# Designing a minibinder against a ParB/Sulfiredoxin domain protein

This site mixes acidic and basic side chains with exposed hydrocarbon. A binder has to cover the nonpolar patches while finding partners for any charges it takes out of water. The target is a bacterial ParB/Sulfiredoxin domain-containing protein, and the binder is a helical protein of 77 residues.

Target sequence: MLKLIEITKIRPNNWFINREKLDKVRKALERGTELPPVLVTEIDAELALIDGHSRAFAAFERGETHVLAEILDIDKIEGSRALYEHIHREGSNIGVNTIADLASRIVEPDEHRRLWIGYCESWLDENEREQLRASEKARNTS

Starting binder: QRRRRFYLERAAAMIQRQYRLFKKLGGSDEDFKAYLDILGFDPKYVRFDDEDGLRIDFGRAISDAKDFEDYFFSLQN

The two are predicted to dock like this:
């Protein structure tokens, strides 16, 4: 489903913006390049931005109030649902609640890889280990 | 590495869905190519075909493994 959504009502699902990608988005918008709609889903009755943080932020900094979004059921979105839900719920604890909050989180590509990709990979590794421990416990108690 | 291949394949599925939607909205292949550059996809793994649309050679992308993490998380930026 396609909708124009108020940028202020979308919760980030990425805590950092890669500065190089943002610069490419900025340049594309200046040249009139048409870009795909952002991808949004609902988590805990709130709108979560799954793809398009640089596009949404670039629109925000240009003074735009709405972004064209594709809304999909989380079960139809590729990737780890558990990770998307964790990031959504943890945002309030770290002060990342709106697209505007990303203004202080624009980082260089190597920092983005270390801070964001590294965080996500570490979380996925720990989640996998916890699932293995839970599976072994269930087998041993049954 | 198995997890990285799994997420790369999922990211590819999302990009192909985005391409189909973008073309339905009247978007051009040139504009979508600019979008893929923003996402960090190497053009040698991407092909536009008049009959088949967008094709991404993920077997070669995974085999080359030069920037796997960027492929995996491109959709989340």
């Amino acid at each position: 489903m396609l909708k124009l959504i108020e940028i202020t009502k979308i919760r980030p699902n990425n805590w950092f913006i890669n500065r190089e990608k943002l610069d490419k988005v900025r340049k594309a918008l200046e040249r009139g390049t048409e870009l795909p709609p952002v991808l949004v889903t609902e988590i805990d009755a709130e709108l979560a931005l799954i793809d398009g943080h640089s596009r949404a932020f670039a629109a925000f900094e240009r003074g735009e109030t709405h972004v064209l979004a594709e809304i999909l059921d989380i079960d139809k979105i590729e990737g780890s649902r558990a990770l998307y839900e964790h990031i959504h719920r943890e945002g309030s604890n770290i002060g990342v609640n709106t697209i505007a909050d990303l203004a202080s989180r624009i980082v260089e590509p190597d920092e983005h890889r270390r801070l964001w990709i590294g965080y996500c990979e570490s979380w996925l590794d720990e989640n996998e280990r916890e699932q293995l421990r839970a599976s072994e416990k269930a087998r041993n108690t049954s | 590495q198995r997890r990285r291949r799994f997420y790369l394949e999922r990211a590819a599925a999302m990009i192909q869905r985005q391409y189909r939607l973008f073309k339905k909205l009247g978007g051009s292949d040139e504009d979508f190519k600019a979008y893929l550059d923003i996402l960090g996809f190497d053009p040698k793994y991407v092909r536009f075909d008049d009959e088949d649309g967008l094709r991404i050679d993920f077997g070669r992308a995974i085999s080359d493994a030069k920037d796997f993490e960027d492929y995996f998380f491109s959709l989340q930026n």

Every structure and outcome here comes from computation, with no laboratory measurement behind it. Each candidate adds substitutions to the reference, the best design so far. Substitutions always refer to the binder.

## Candidate 1

Could R4E, M14A and F72I boost binding? No, predicted binding stays level.

Binder positions 4 and 72 have no steady contact before or after. M14 rests against target E78, which the smaller alanine only grazes, and binder Y35 loses its hydrogen bond to target D51. Neither contact appears essential. The starting design remains the reference.

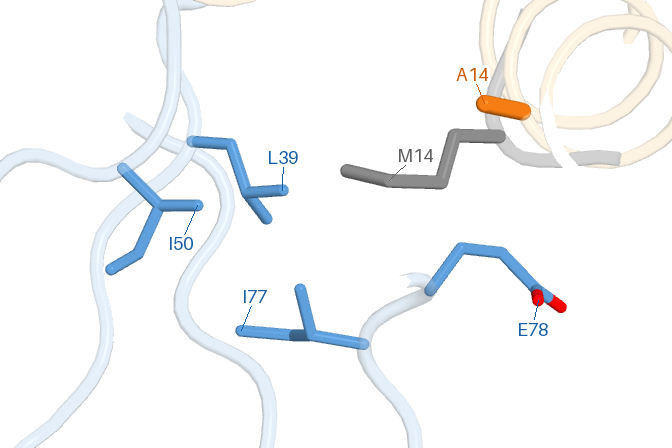
M14A near target L39, I50, I77 and E78, with the old side chain gray, the new one orange and target residues blue. In every panel, a dashed line is a polar contact in that particular model; only those that persist from model to model count as bonds in the text.

## Candidate 2

Would Y7I, R17E, A34E and Y35E hurt the binder's grip? Yes, it is predicted to weaken sharply.

No reliable complex emerges. In the reference, binder Y35 lies against target P36 and R55 and hydrogen-bonds to D51 and R55. Glutamate would remove that ring and bring negative charge near D51. This is a plausible cause, although binder R17, which touches target L72, also reverses charge.

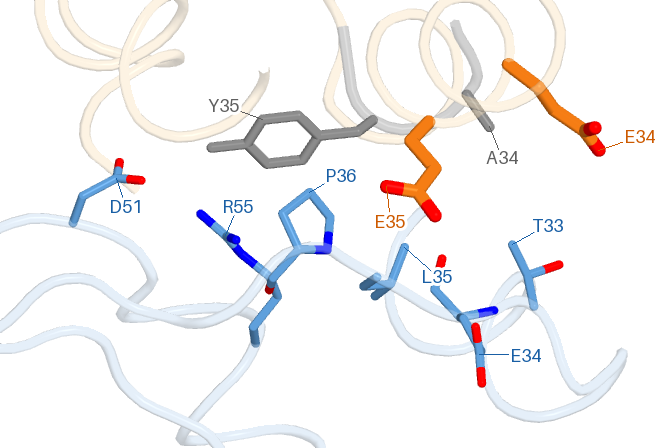
Y35E and A34E with target T33, E34, L35, P36, D51 and R55.

## Candidate 3

Is predicted binding up, down or flat after F32V, Y35V and D70W? Far down.

Again the binder has no dependable placement. Its F32 and Y35 rings normally cover target P36, and valines probably fall short. Tryptophan also cannot replace the salt bridge from binder D70 to target R113, so the blame cannot be narrowed.

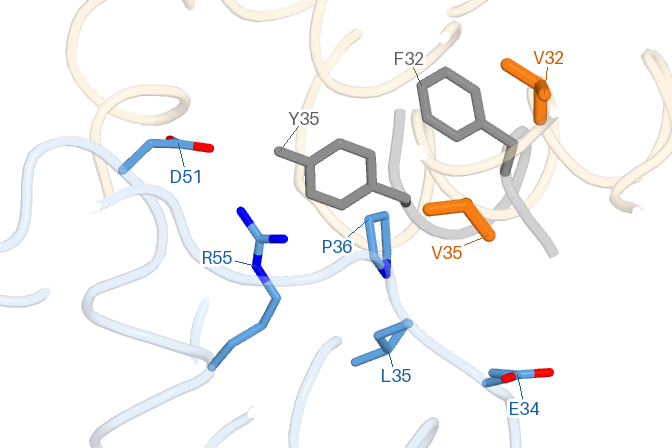
Y35V and F32V with target E34, L35, P36, D51 and R55.

## Candidate 4

What happens to modelled binding with R3M, R17K, L25E and F73L? It gets much weaker.

In helix 1, M3 trades salt bridges to target D125 and E128 for packing on E121 and L124. K17 leaves target L72 for the K76 backbone. E25 loses target P37 and sets a charge against nonpolar L2, which is probably costly. In helix 4, L73 keeps target I117 but loses C120 and E121.

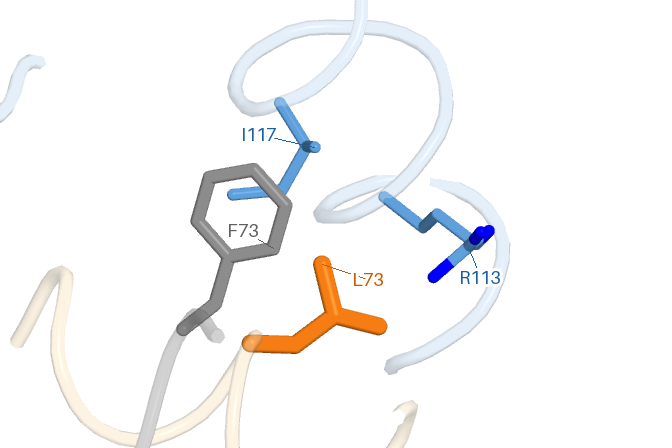
F73L with target R113 and I117, the old binder overlaid on the new pose.

## Candidate 5

Are R10H, M14L, D31H and D37Y predicted to strengthen or weaken binding? To weaken it greatly.

H10 and Y37 still touch target E78 and K24, respectively, but lose the salt bridges to them. L14 makes only glancing contacts, while H31 keeps its hold on target T33 and E34. Binder Y35 also loses its hydrogen bond to target R55. These polar losses may add up.

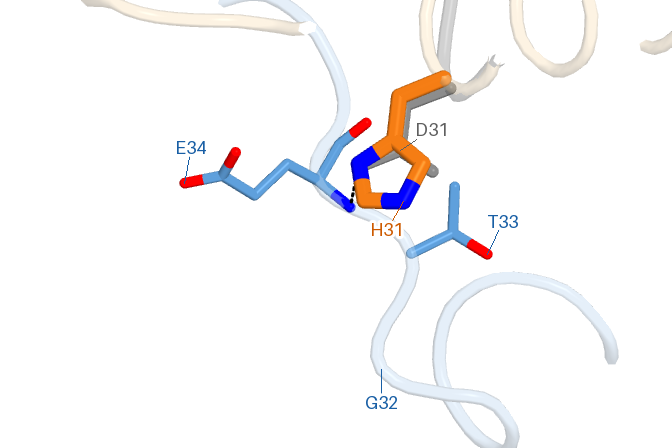
D31H beside target G32, T33 and E34.

## Candidate 6

Could R17S, E69K and F73A tighten binding? No, it likely stays about the same.

S17 loses target L72, and A73 retains only I117 from the phenylalanine's patch. K69 removes an acid near target E121 without gaining a partner. Either the lost packing matters little or relief of repulsion offsets it. The reference stands.

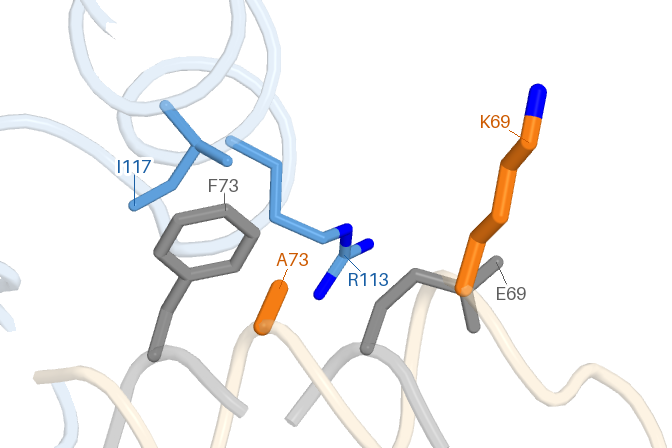
F73A and E69K with target R113 and I117, the old binder overlaid on the new pose.

## Candidate 7

Would E69R, D70S and S74G loosen the binder's grip? No, it is expected to hold steady.

R69 turns repulsion from target E121 into a salt bridge, but S70 gives up the bridge to target R113. Position 74 stays marginal. Elsewhere, binder R10 loses its bridge to target E78. Gains and losses may cancel, and nothing is carried forward.

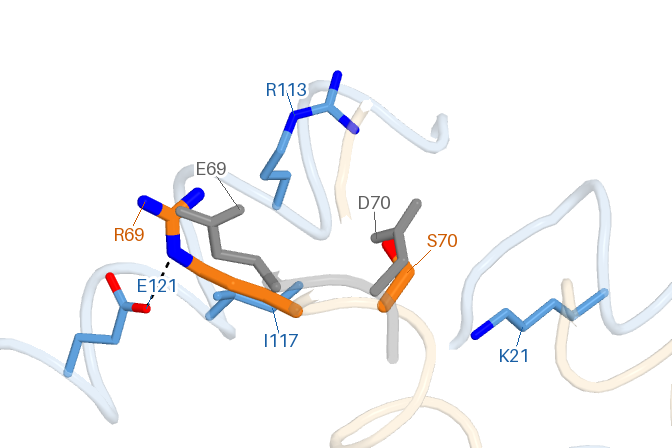
E69R and D70S with target K21, R113, I117 and E121.

## Candidate 8

Does computed binding go up, down or stay flat after R17K, F32Y and Y35R? Steeply down.

The complex cannot be modelled with confidence. The substitutions at 17 and 32 are chemically mild, whereas arginine at 35 replaces the ring over target P36 with a positive charge beside R55. That makes Y35R the leading suspect, though it is not isolated.

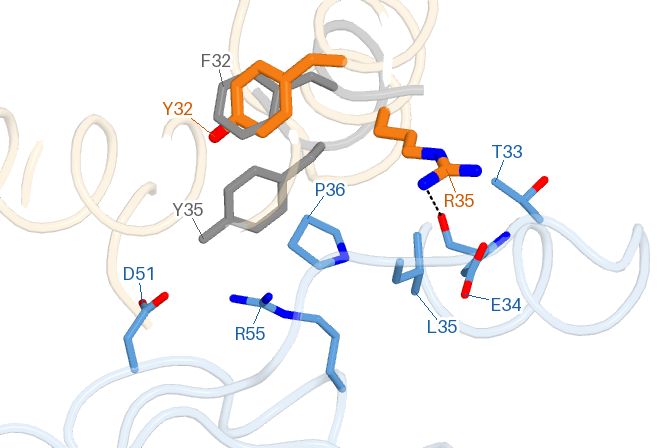
Y35R and F32Y with target T33, E34, L35, P36, D51 and R55.

## Candidate 9

What happens to predicted binding with G27A, Y35D, L75Q and Q76H? It falls sharply.

No trustworthy pose results. Binder G27 and L75 hardly touch the target in the reference, and Q76 bonds to target N14 and H53 through its backbone. Aspartate at 35 lacks tyrosine's reach and surface, so loss of the ring is again a likely explanation.

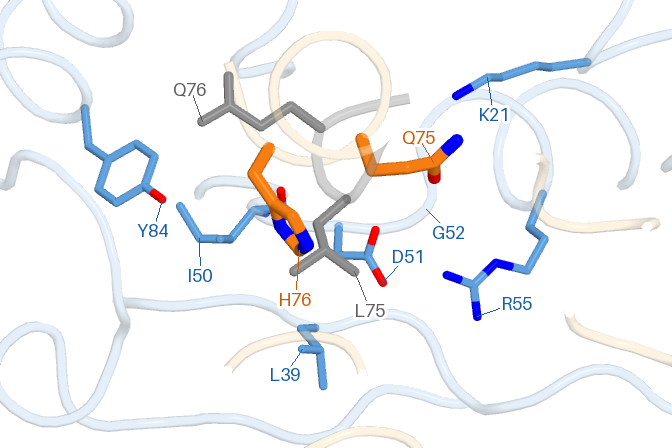
Q76H and L75Q with target K21, L39, I50, D51, G52, R55 and Y84.

## Candidate 10

Are D31E, D70E and N77H predicted to strengthen or weaken binding? To weaken it.

E31 preserves the contacts with target T33 and E34, but binder E70 loses the bridge to target R113. The terminal N77 hydrogen-bonds to target N14 and H112 and pairs backbones with H53 and S54. H77 keeps none of this, suggesting that the compact amide fits better.

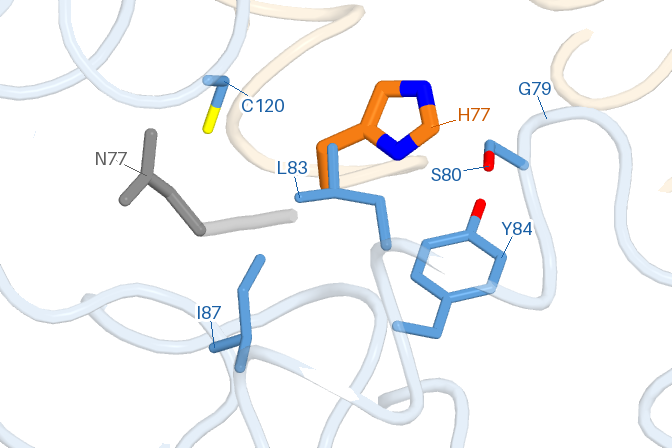
N77H with target G79, S80, L83, Y84, I87 and C120, the old binder overlaid on the new pose.

## Candidate 11

Could R10P, Y35R and D37M improve binding? No, they likely reduce it greatly.

The binder's position becomes uncertain, and each substitution offers a reason. Proline can disrupt helix 1 where R10 meets target E78 and G79. Arginine removes the ring from target P36, and methionine cannot form a salt bridge with target K24.

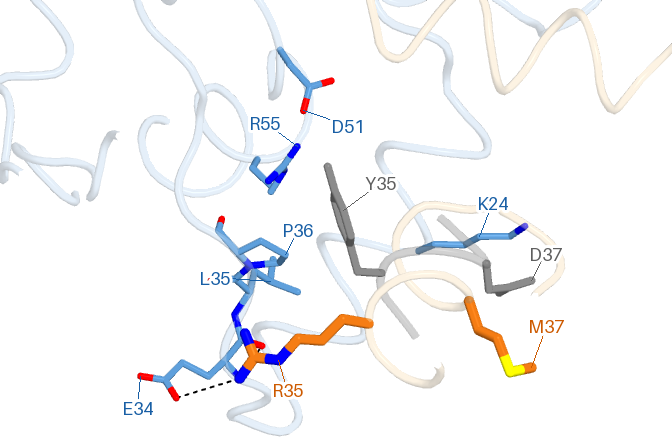
Y35R and D37M with target K24, E34, L35, P36, D51 and R55.

## Candidate 12

Would R10Q, A13R and L75M hurt binding? No, they are predicted to improve it.

Q10 loses the salt bridge to target E78 but still packs there and hydrogen-bonds to the G79 backbone. R13 touches target E78 as alanine did, and M75 only brushes D51. New packing elsewhere, on target L35, I117 and L124, may matter more, as the local contacts explain little. This candidate becomes the reference.

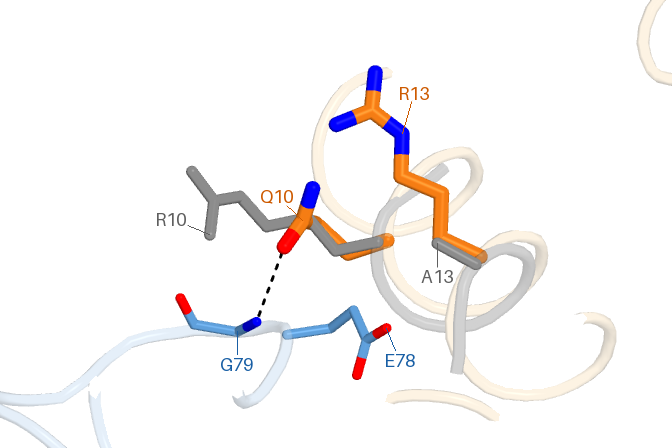
R10Q and A13R beside target E78 and G79.

## Candidate 13

Is modelled binding up, down or flat after R3K, Q10E, D31S and Q76R? Down.

K3 loses arginine's contacts with target L124 and D125, and S31 loses the hydrogen bond to the target E34 backbone. E10 keeps its contacts but puts an acid against target E78. R76 leaves target Y84 to pair with E78, apparently too little compensation.

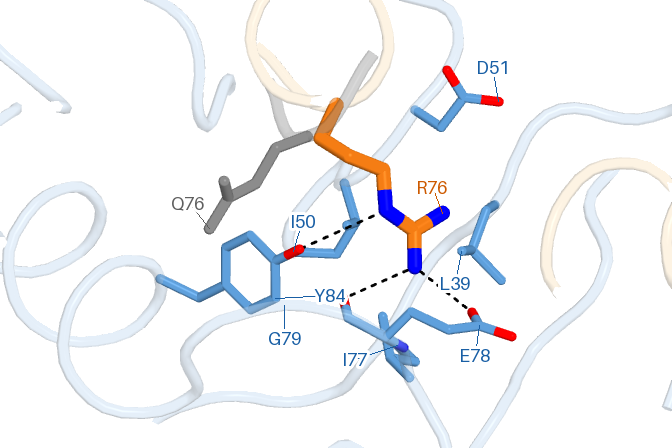
Q76R with target L39, I50, D51, I77, E78, G79 and Y84.

## Candidate 14

What happens to computed binding with E69Q, D70E and Q76N? It is roughly unchanged.

Q69 removes a negative charge near target E121. Binder E70 keeps the salt bridge to target R113, so glutamate here does not always break it. N76 exchanges packing on target Y84 for a backbone hydrogen bond to H53. With no net gain, candidate 12 remains the reference.

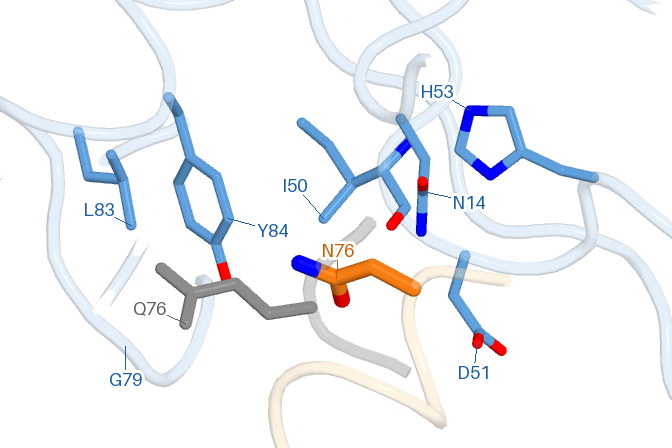
Q76N with target N14, I50, D51, H53, G79, L83 and Y84.

## Candidate 15

Are M14H, L21V, M75E and Q76E predicted to strengthen or weaken binding? Neither; it stays about the same.

H14 moves from target E78 to hydrogen-bond with D51, while E75 brings a like charge close to that same aspartate. V21 keeps target L2 and P37 but loses target E70, and E76 only skims target Y84. The new bond may balance these drawbacks. The reference is unchanged.

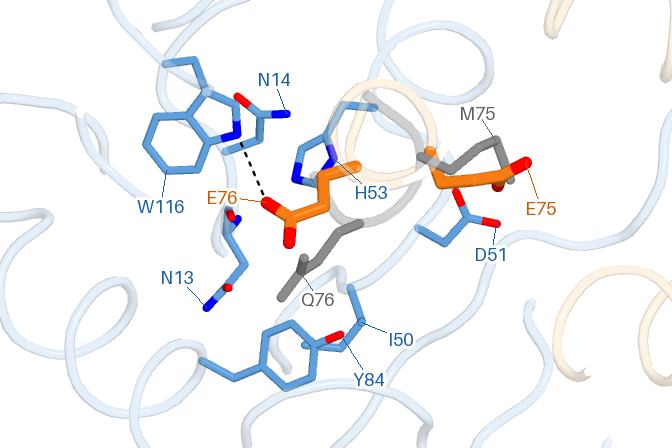
Q76E and M75E with target N13, N14, I50, D51, H53, Y84 and W116, the old binder overlaid on the new pose.

## Candidate 16

Could M14R, D70E, F73L and Q76N boost binding? Yes, they likely do.

Where methionine only packed on target E78, R14 forms salt bridges to both D51 and E78 and lies against L39. N76 hydrogen-bonds to target G52, H53 and Y84. L73 keeps target I117 and C120, while binder E70 touches target R113 without a salt bridge.

D70E and Q76N bring no gain in candidate 14, so arginine spanning the acids is an attractive, though unproven, explanation. This candidate becomes the reference.

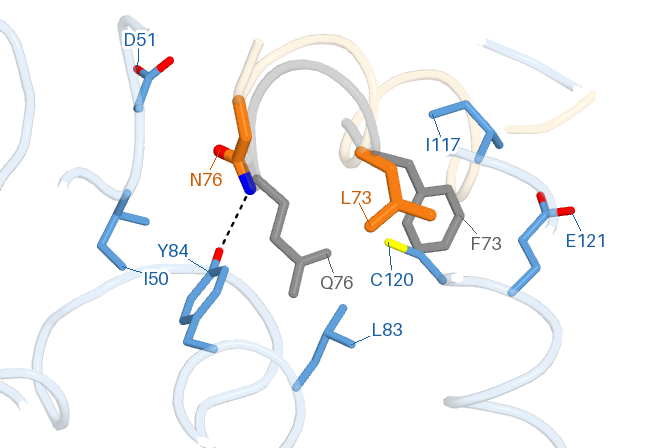
Q76N and F73L with target I50, D51, L83, Y84, I117, C120 and E121.

## Candidate 17

Would Q10R, R17Y and G27N hurt the binder's grip? Yes, a large loss is predicted.

In this reference, binder R17 forms salt bridges with target E70 and E78. Tyrosine hydrogen-bonds to target E70 but supplies no charge. R10 loses the bond to the target G79 backbone, and N27 gains contact with target E34. Binder R14 also loses its bridge to target D51, suggesting a wider disturbance of the charge network.

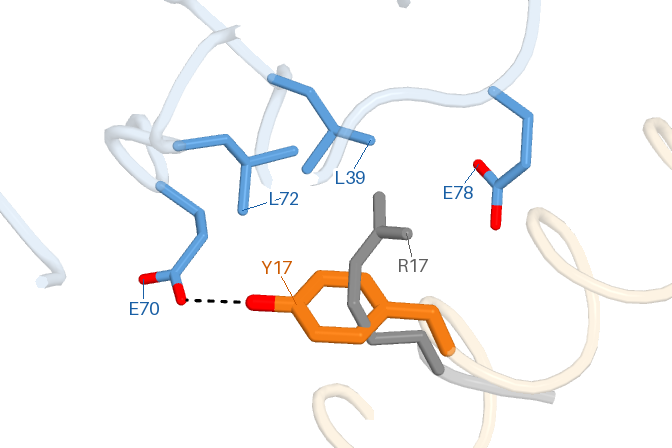
R17Y with target L39, E70, L72 and E78.

## Candidate 18

Is predicted binding up, down or flat after Y7W, R13G and K24E? Up.

W7 keeps tyrosine's contact with target L124 and extends to G79. Binder position 13 scarcely touches target E78 with either residue, and position 24 has no steady partner. The broader ring is the most visible explanation, though the substitutions are not separated. This candidate becomes the reference.

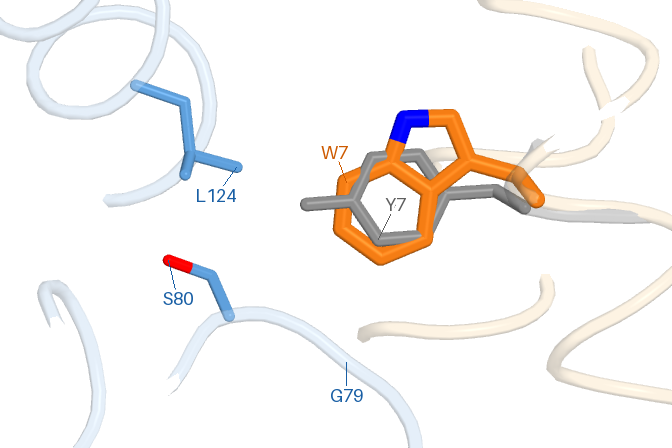
Y7W with target G79, S80 and L124.

## What this target wants

Candidate 18 is the best design overall, with a confidently modelled interface and far better predicted binding than the start. It carries Y7W, R10Q, A13G, M14R, K24E, D70E, F73L, L75M and Q76N.

Final binder: QRRRRFWLEQAAGRIQRQYRLFKELGGSDEDFKAYLDILGFDPKYVRFDDEDGLRIDFGRAISDAKDFEEYFLSMNN

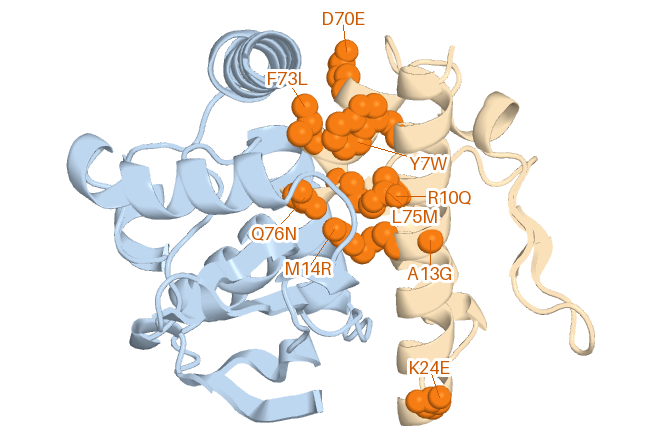
The final complex, with the target pale blue, the binder pale orange and side chains that differ from the start as orange spheres.

Because substitutions come in groups, preferences at single positions are inferences. The predictions favor a nonpolar cover for target L2, L35, P36 and P37, supplied by binder L21, F22, L25, F32 and Y35. Tyrosine at 35 has the strongest support: it also hydrogen-bonds to target R55, and every candidate replacing it loses a reliable pose.

Along helix 1, they favor arginines at 3, 14 and 17, facing target D125 and E128, D51 and E78, and E70 and E78, respectively. A broad aromatic at 7 suits target G79 and L124, and glutamine at 10 suits the G79 backbone.

At the binder's C-terminus, they favor small amides at 76 and 77, which hydrogen-bond around target G52 to S54, Y84 and H112. An acid at 70 and a nonpolar residue at 73 complement target R113 and I117, although both positions tolerate change in some combinations.

The predictions argue against replacing binder Y35 or N77, putting charge at 25 or proline in helix 1, and breaking up the arginine network once it has formed.